# A minibinder against a bacterial glucokinase

The target is a glucokinase sequence from Gammaproteobacteria, possibly a single domain of this glucose-phosphorylating enzyme.

Target sequence: MNNDNKRSAGGLGLVGDIGGTNARFALWRGQRLDSIEVLACADYPRPELAVRDYLARIGESVANIDSVCLAGAGPVGAADFRFTNNHWVINRAAFREELGLDHLLLVN

Starting binder, 63 residues: QFLFLLYSPEEKETIYYMIVMAKMLQKLIEKNEGVYDRVESEEEIEEFAEENEEEIEEILKNV

Structure prediction before any mutation:
Amino acid sequence: MNNDNKRSAGGLGLVGDIGGTNARFALWRGQRLDSIEVLACADYPRPELAVRDYLARIGESVANIDSVCLAGAGPVGAADFRFTNNHWVINRAAFREELGLDHLLLVN
Amino acid sequence: QFLFLLYSPEEKETIYYMIVMAKMLQKLIEKNEGVYDRVESEEEIEEFAEENEEEIEEILKNV
């Protein structure tokens, strides 16, 4: 089986709903939400680590994820998104680079 | 679908919202070529949900 074209051209989406205590993640695969998991925000110094641990829990490679959408409350700076109700900050370019993403959507 | 019936009302609301976000992301990707990042308002999510209500409802039936 050769899935290289699918990984490089049409990777998976990851969706996250970030609250003060819990972050909920799921994959978007084939028009379905898949692998819904809840992680405690306090267990991770940065949201990138929470995403990596989520993927590890569900047995998925970060290389297969090309897009992420995260929802959360907080002020939006020129380069940063700062969550009001937890300790996380997302530098958008750094977040995309660390996880190898083509697309990042933040919903405020 | 069977597992969706076991979810609490709070969990069902979260699943609904995540589906809306996923569809919005998918449609933005389909319209754009190349790398981007973007910040959207809650109002735009709500508008998207209204404009795509039937499609989202169909996806919910298959959770």

The site is mainly β-sheet. The binder's first helix lies across the target's V15, A26, W28 and C69, while a short binder strand pairs with the target's L104 to N108, near the helical R92 and R96. All structures and binding outcomes here come from computation, not from measurement.

## Candidate 1

The binder changes I to M at position 19, which rests on the target's L33 from the first helix, and Y to S at position 36, a loop residue lying against the target's H103.

Computed binding is weaker, so the starting design remains the current lead. M19 still meets L33, and S36 trades packing on H103 for a hydrogen bond. Lost nonpolar contact may matter, but either change could be responsible.

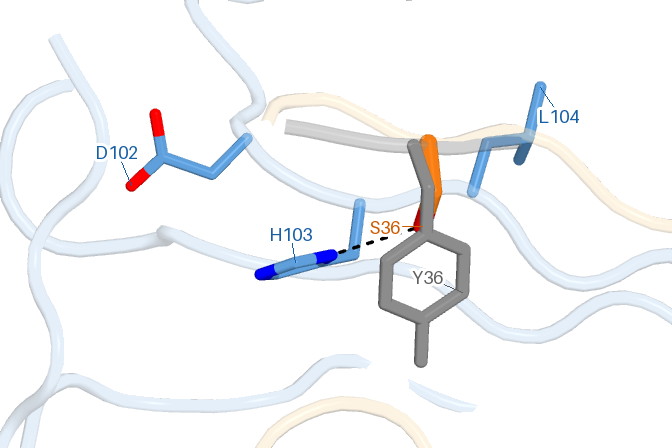
Y to S at position 36 beside the target's D102, H103 and L104, with the old side chain gray, the new one orange and target residues blue. Here and below, any dashes link polar atoms that lie close in one sampled model; the discussion ignores those that don't recur across predictions.

## Candidate 2

The only change is I to A at position 19, opposite the target's L33.

Compared with the current lead, this gives tighter predicted binding and is carried forward. Alanine hardly reaches L33, but the binder's T14 gains a hydrogen bond to the target's D17. A smaller, helix-favoring residue may let the helix settle better.

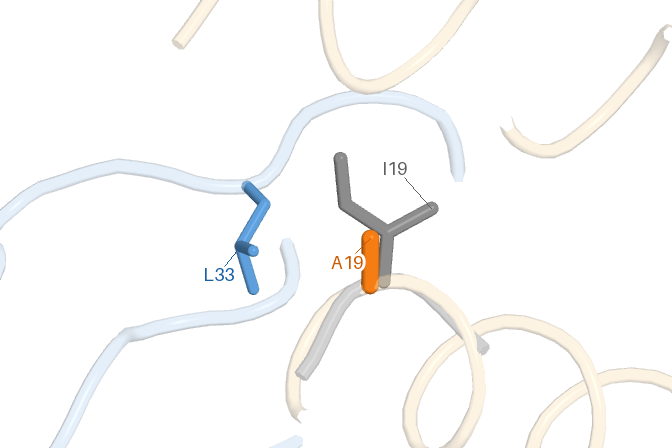
I to A at position 19, with the target's L33.

## Candidate 3

Two first-helix alanines change: A to T at position 19, grazing the target's L33, and A to L at position 22, against its W28.

The model judges binding far worse, and both are dropped. T19 adds no real contact, while L22 reaches the target's V15, W28 and L33. Leucine may crowd the helix off the sheet, and threonine suits helices poorly.

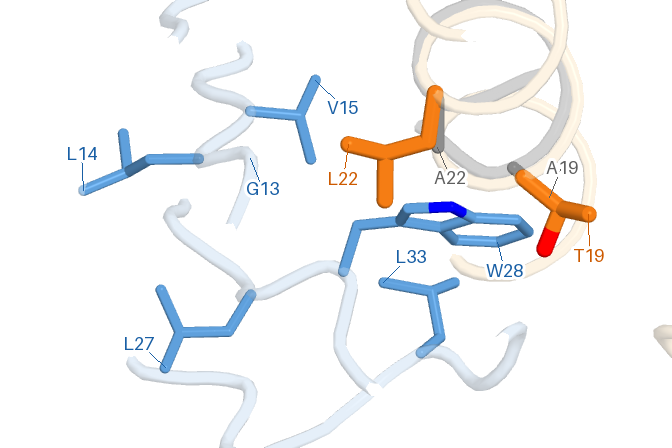
A to L at position 22 and A to T at position 19, near the target's V15, W28 and L33.

## Candidate 4

A to L at position 22, facing the target's W28, now accompanies Y to Q at position 36, which covers its H103 and pairs with the backbone of D102 and L104.

Computed binding weakens, so the current lead stands. L22 adds the target's V15, while Q36 turns to its R96 and gives up D102 and H103. Crowding or a loosened loop could each explain this.

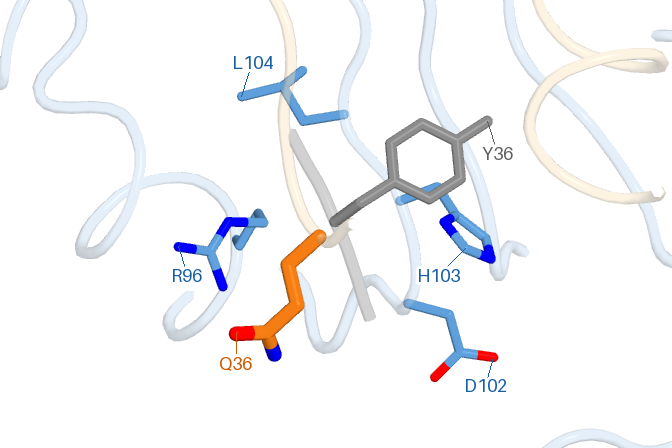
Y to Q at position 36, with the target's R96, D102, H103 and L104.

## Candidate 5

This pairs Y to V at position 36, over the target's H103, with N to K at position 62, a second-helix residue brushing its R32 and L33.

Predicted binding is tighter, making this the current lead. V36 preserves tyrosine's packing and backbone pairing, and K62 makes a backbone hydrogen bond to R32. Valine's preference for extended backbone may help just before the strand, though neither change is tested alone.

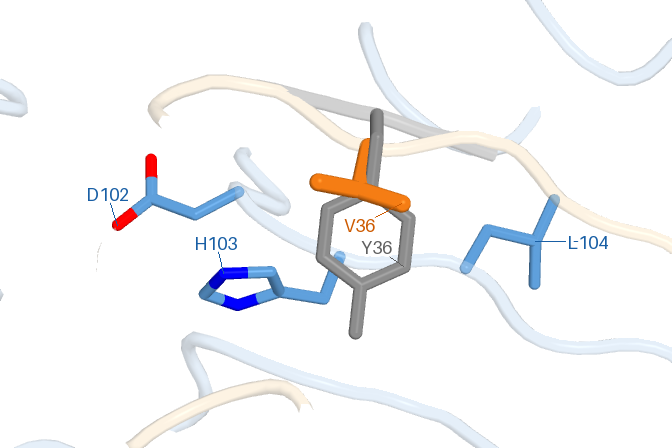
Y to V at position 36, with the target's D102, H103 and L104.

## Candidate 6

A to G at position 22 removes the methyl group resting on the target's W28.

The model rates binding about equal, and alanine stays. G22 makes a backbone hydrogen bond to W28, perhaps offsetting the lost packing.

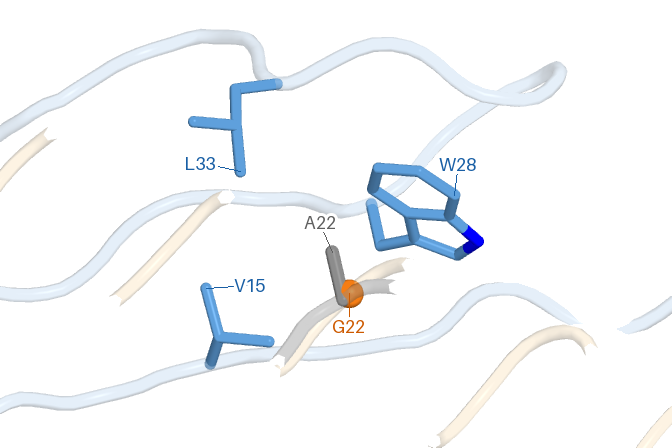
A to G at position 22, with the target's V15, W28 and L33.

## Candidate 7

The changes are I to K at position 29, on the target's S67; R to K at position 38, in the strand beside its L105; and V to A at position 63, grazing its L33 and I36.

Computed binding is weaker, and none is kept. K29 gains a salt bridge to the target's D66 and a hydrogen bond to its G11 backbone, K38 keeps arginine's contacts, and A63 loses I36. The new polar contacts may not repay the cost of taking lysine out of water.

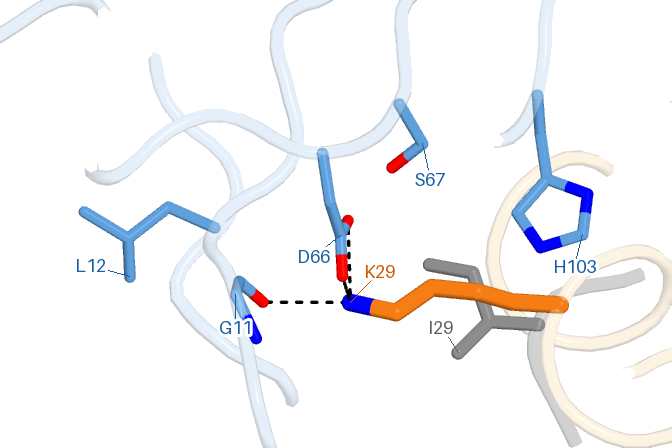
I to K at position 29, with the target's G11, D66, S67 and H103.

## Candidate 8

E to D at position 40 shortens a strand residue that touches the target's L105 and pairs with L106 and N108.

Predicted binding matches the current lead, which is retained. Aspartate keeps those contacts, as might be expected when the hydrogen bonds come from the backbone.

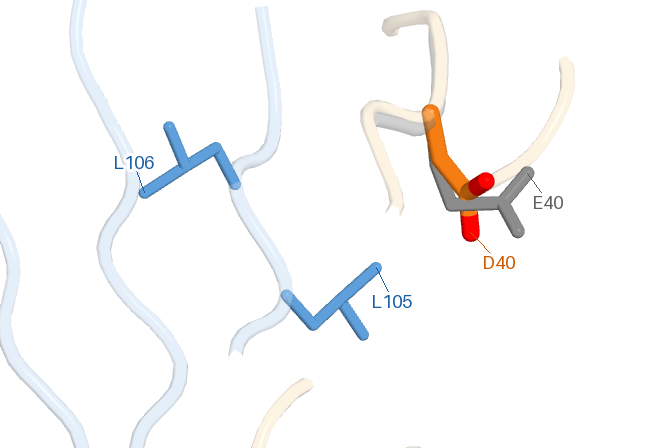
E to D at position 40, with the target's L105 and L106.

## Candidate 9

T to S at position 14, a first-helix contact with the target's D17 and R24, comes with A to G at position 22, against its W28.

Binding is modelled as equivalent, and neither is adopted. S14 hydrogen-bonds to both D17 and R24, while G22 scarcely meets the target. The hydroxyl at 14 probably matters more than the methyl.

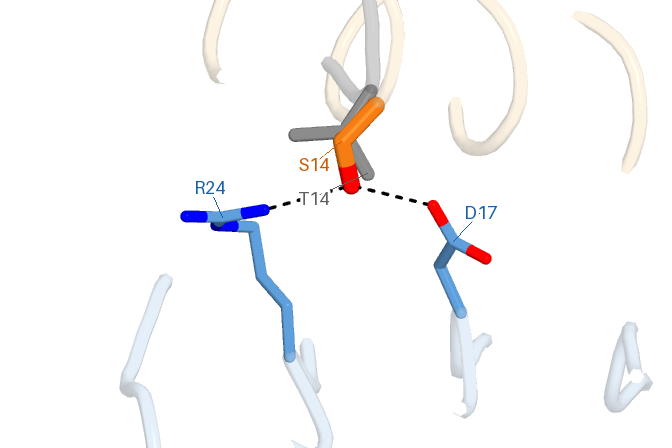
T to S at position 14, with the target's D17 and R24.

## Candidate 10

The changes are Q to A at position 26, which hydrogen-bonds to the target's W28; R to E at position 38, paired with its L104 and L106; and I to E at position 45, on its V107 from the second helix.

Computed binding is much weaker, so all are discarded. A26 in the binder loses the hydrogen bond, E38 loses the L104 pairing, and E45 puts a charge against nonpolar V107. Each could contribute.

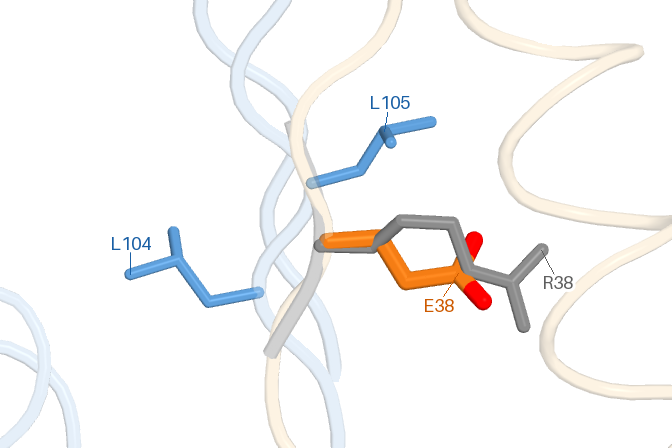
R to E at position 38, with the target's L104 and L105.

## Candidate 11

I to Y at position 15, on the target's I36, joins A to I at position 19, just within reach of its L33.

Predicted binding is looser than the current lead's, and both are dropped. Both new residues press on L33, but the binder's T14 loses the target's D17 and R24. The added bulk probably shifts the helix, consistent with candidate 2.

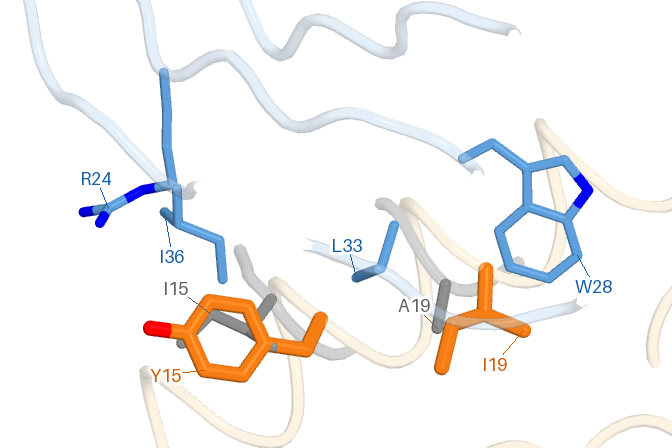
I to Y at position 15 and A to I at position 19, near the target's W28, L33 and I36.

## Candidate 12

Here Q to Y at position 26, hydrogen-bonded to the target's W28, accompanies R to I at position 38, beside its L105.

The model judges binding worse, leaving the current lead in place. I38 keeps arginine's contacts, while Y26 moves its hydrogen bond to the target's G13 backbone. Losing the bond to W28 is a plausible cause, though unproven.

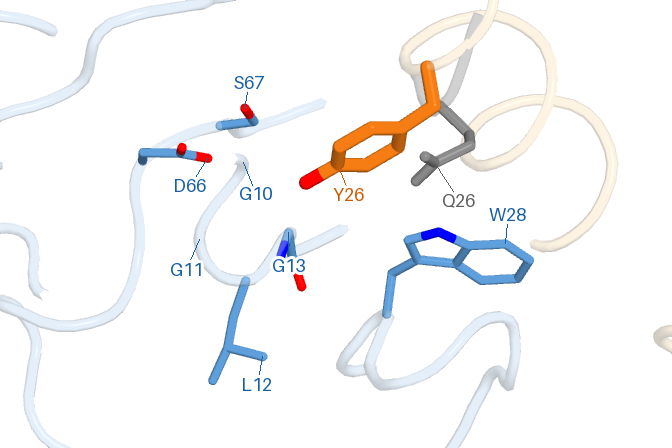
Q to Y at position 26, with the target's G13 and W28.

## Candidate 13

R to E at position 38, beside the target's L105, is combined with I to V at position 59, on its W28 and L33 from the second helix.

Computed binding is about unchanged, and neither is kept. E38 leaves L105 but retains both backbone pairings, and V59 keeps only W28. This suggests that charge reversal at 38 does not alone explain candidate 10.

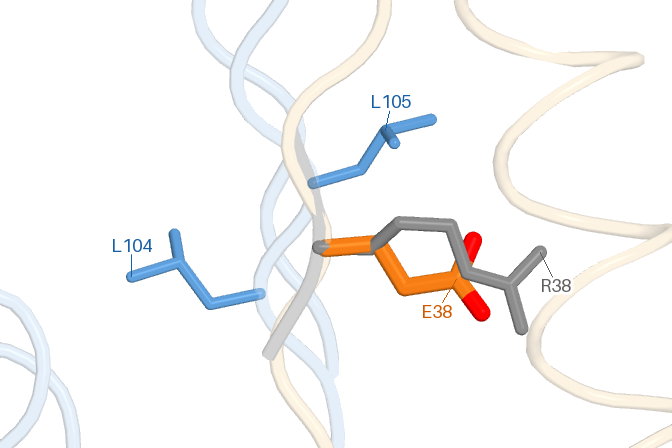
R to E at position 38, with the target's L104 and L105.

## Candidate 14

The changes are K to Y at position 27, a first-helix residue with no lasting target contact; E to V at position 40, on the target's L105; and I to V at position 45, on its V107.

Predicted binding tightens, and this becomes the current lead. V40 keeps its backbone pairing and now covers V107 as well as L105, V45 stays on V107, and Y27 still makes no stable contact. A nonpolar, strand-favoring residue at 40 is an appealing explanation, but its effect is not isolated.

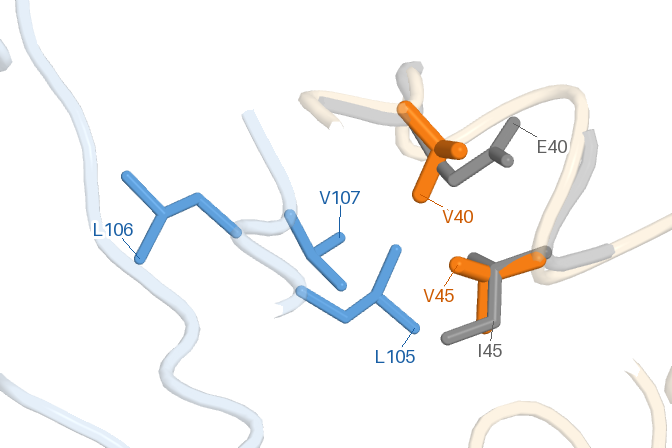
E to V at position 40 and I to V at position 45, with the target's L105, L106 and V107.

## Candidate 15

A to Y at position 22, facing the target's W28, comes with V to M at position 40, over its L105 and V107.

Modelled binding is far worse, and both are rejected. Y22 adds the target's V15, M40 loses V107, and the binder's T14 loses the target's D17 and R24. The ring may lever the helix out of position.

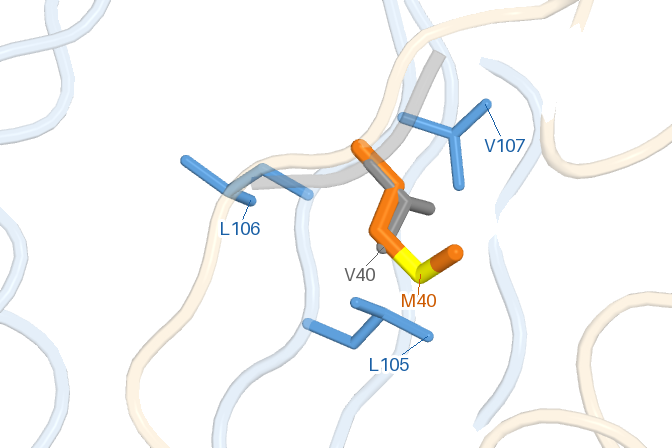
V to M at position 40, with the target's L105, L106 and V107.

## Candidate 16

Three first-helix residues change: I to Y at position 15, on the target's I36; M to F at position 18, across its V15 and R24 to A26; and A to W at position 22, on its W28.

Computed binding is weaker, so the current lead holds. Each ring touches more of the target, with W22 reaching its G13 and S67, yet the binder's T14 loses its bond to the target's D17. Broader contact apparently comes with a poorer fit.

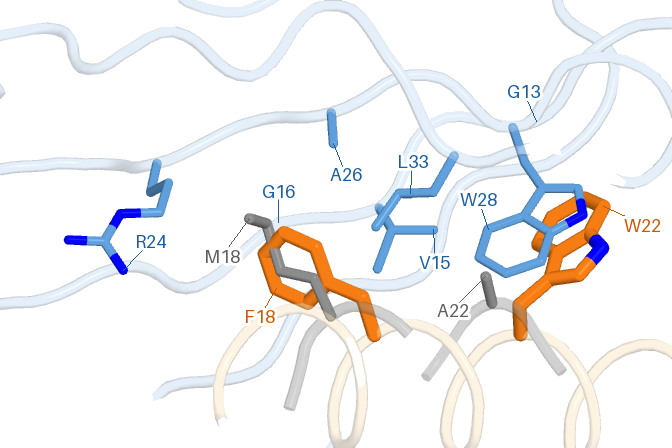
M to F at position 18 and A to W at position 22, near the target's V15, R24, A26 and W28.

## What this target wants

The best design is candidate 14, with a confidently modelled interface and far better predicted binding than the start. It carries A19, Y27, V36, V40, V45 and K62.

Final binder: QFLFLLYSPEEKETIYYMAVMAKMLQYLIEKNEGVVDRVVSEEEVEEFAEENEEEIEEILKKV

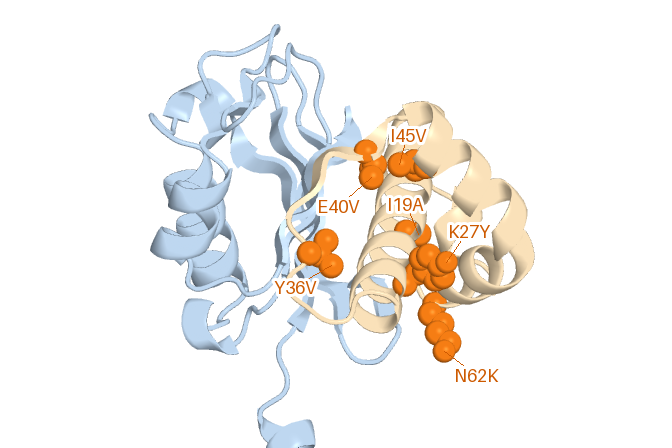
The final complex, with the target pale blue, the binder pale orange and side chains that differ from the start as orange spheres.

The predictions favor a close-fitting first helix. The binder's nonpolar M18, M21 and L25 cover the sheet around the target's V15, C69 and L105, although M21 and L25 are never varied. Binder positions 19 and 22 do best small, with alanine at 19 the only gain traced to a single change. At the edges, the favored designs keep a hydroxyl at 14 for the target's D17 and glutamine at 26 for its W28.

The binder's residues 36 to 42 provide backbone pairing with the target's L104 to N108, and its unvaried D37 forms salt bridges with the target's R92 and R96. Compact nonpolar residues at 36, 40 and 45 suit the target's H103, L105 and V107, while 38 tolerates either charge.

The predictions argue against bulk at 15, 19 and 22, polar replacements at 36, and charge at 29 or 45, although most of that evidence comes from combined changes. Extra contacts alone are a poor guide to predicted binding here.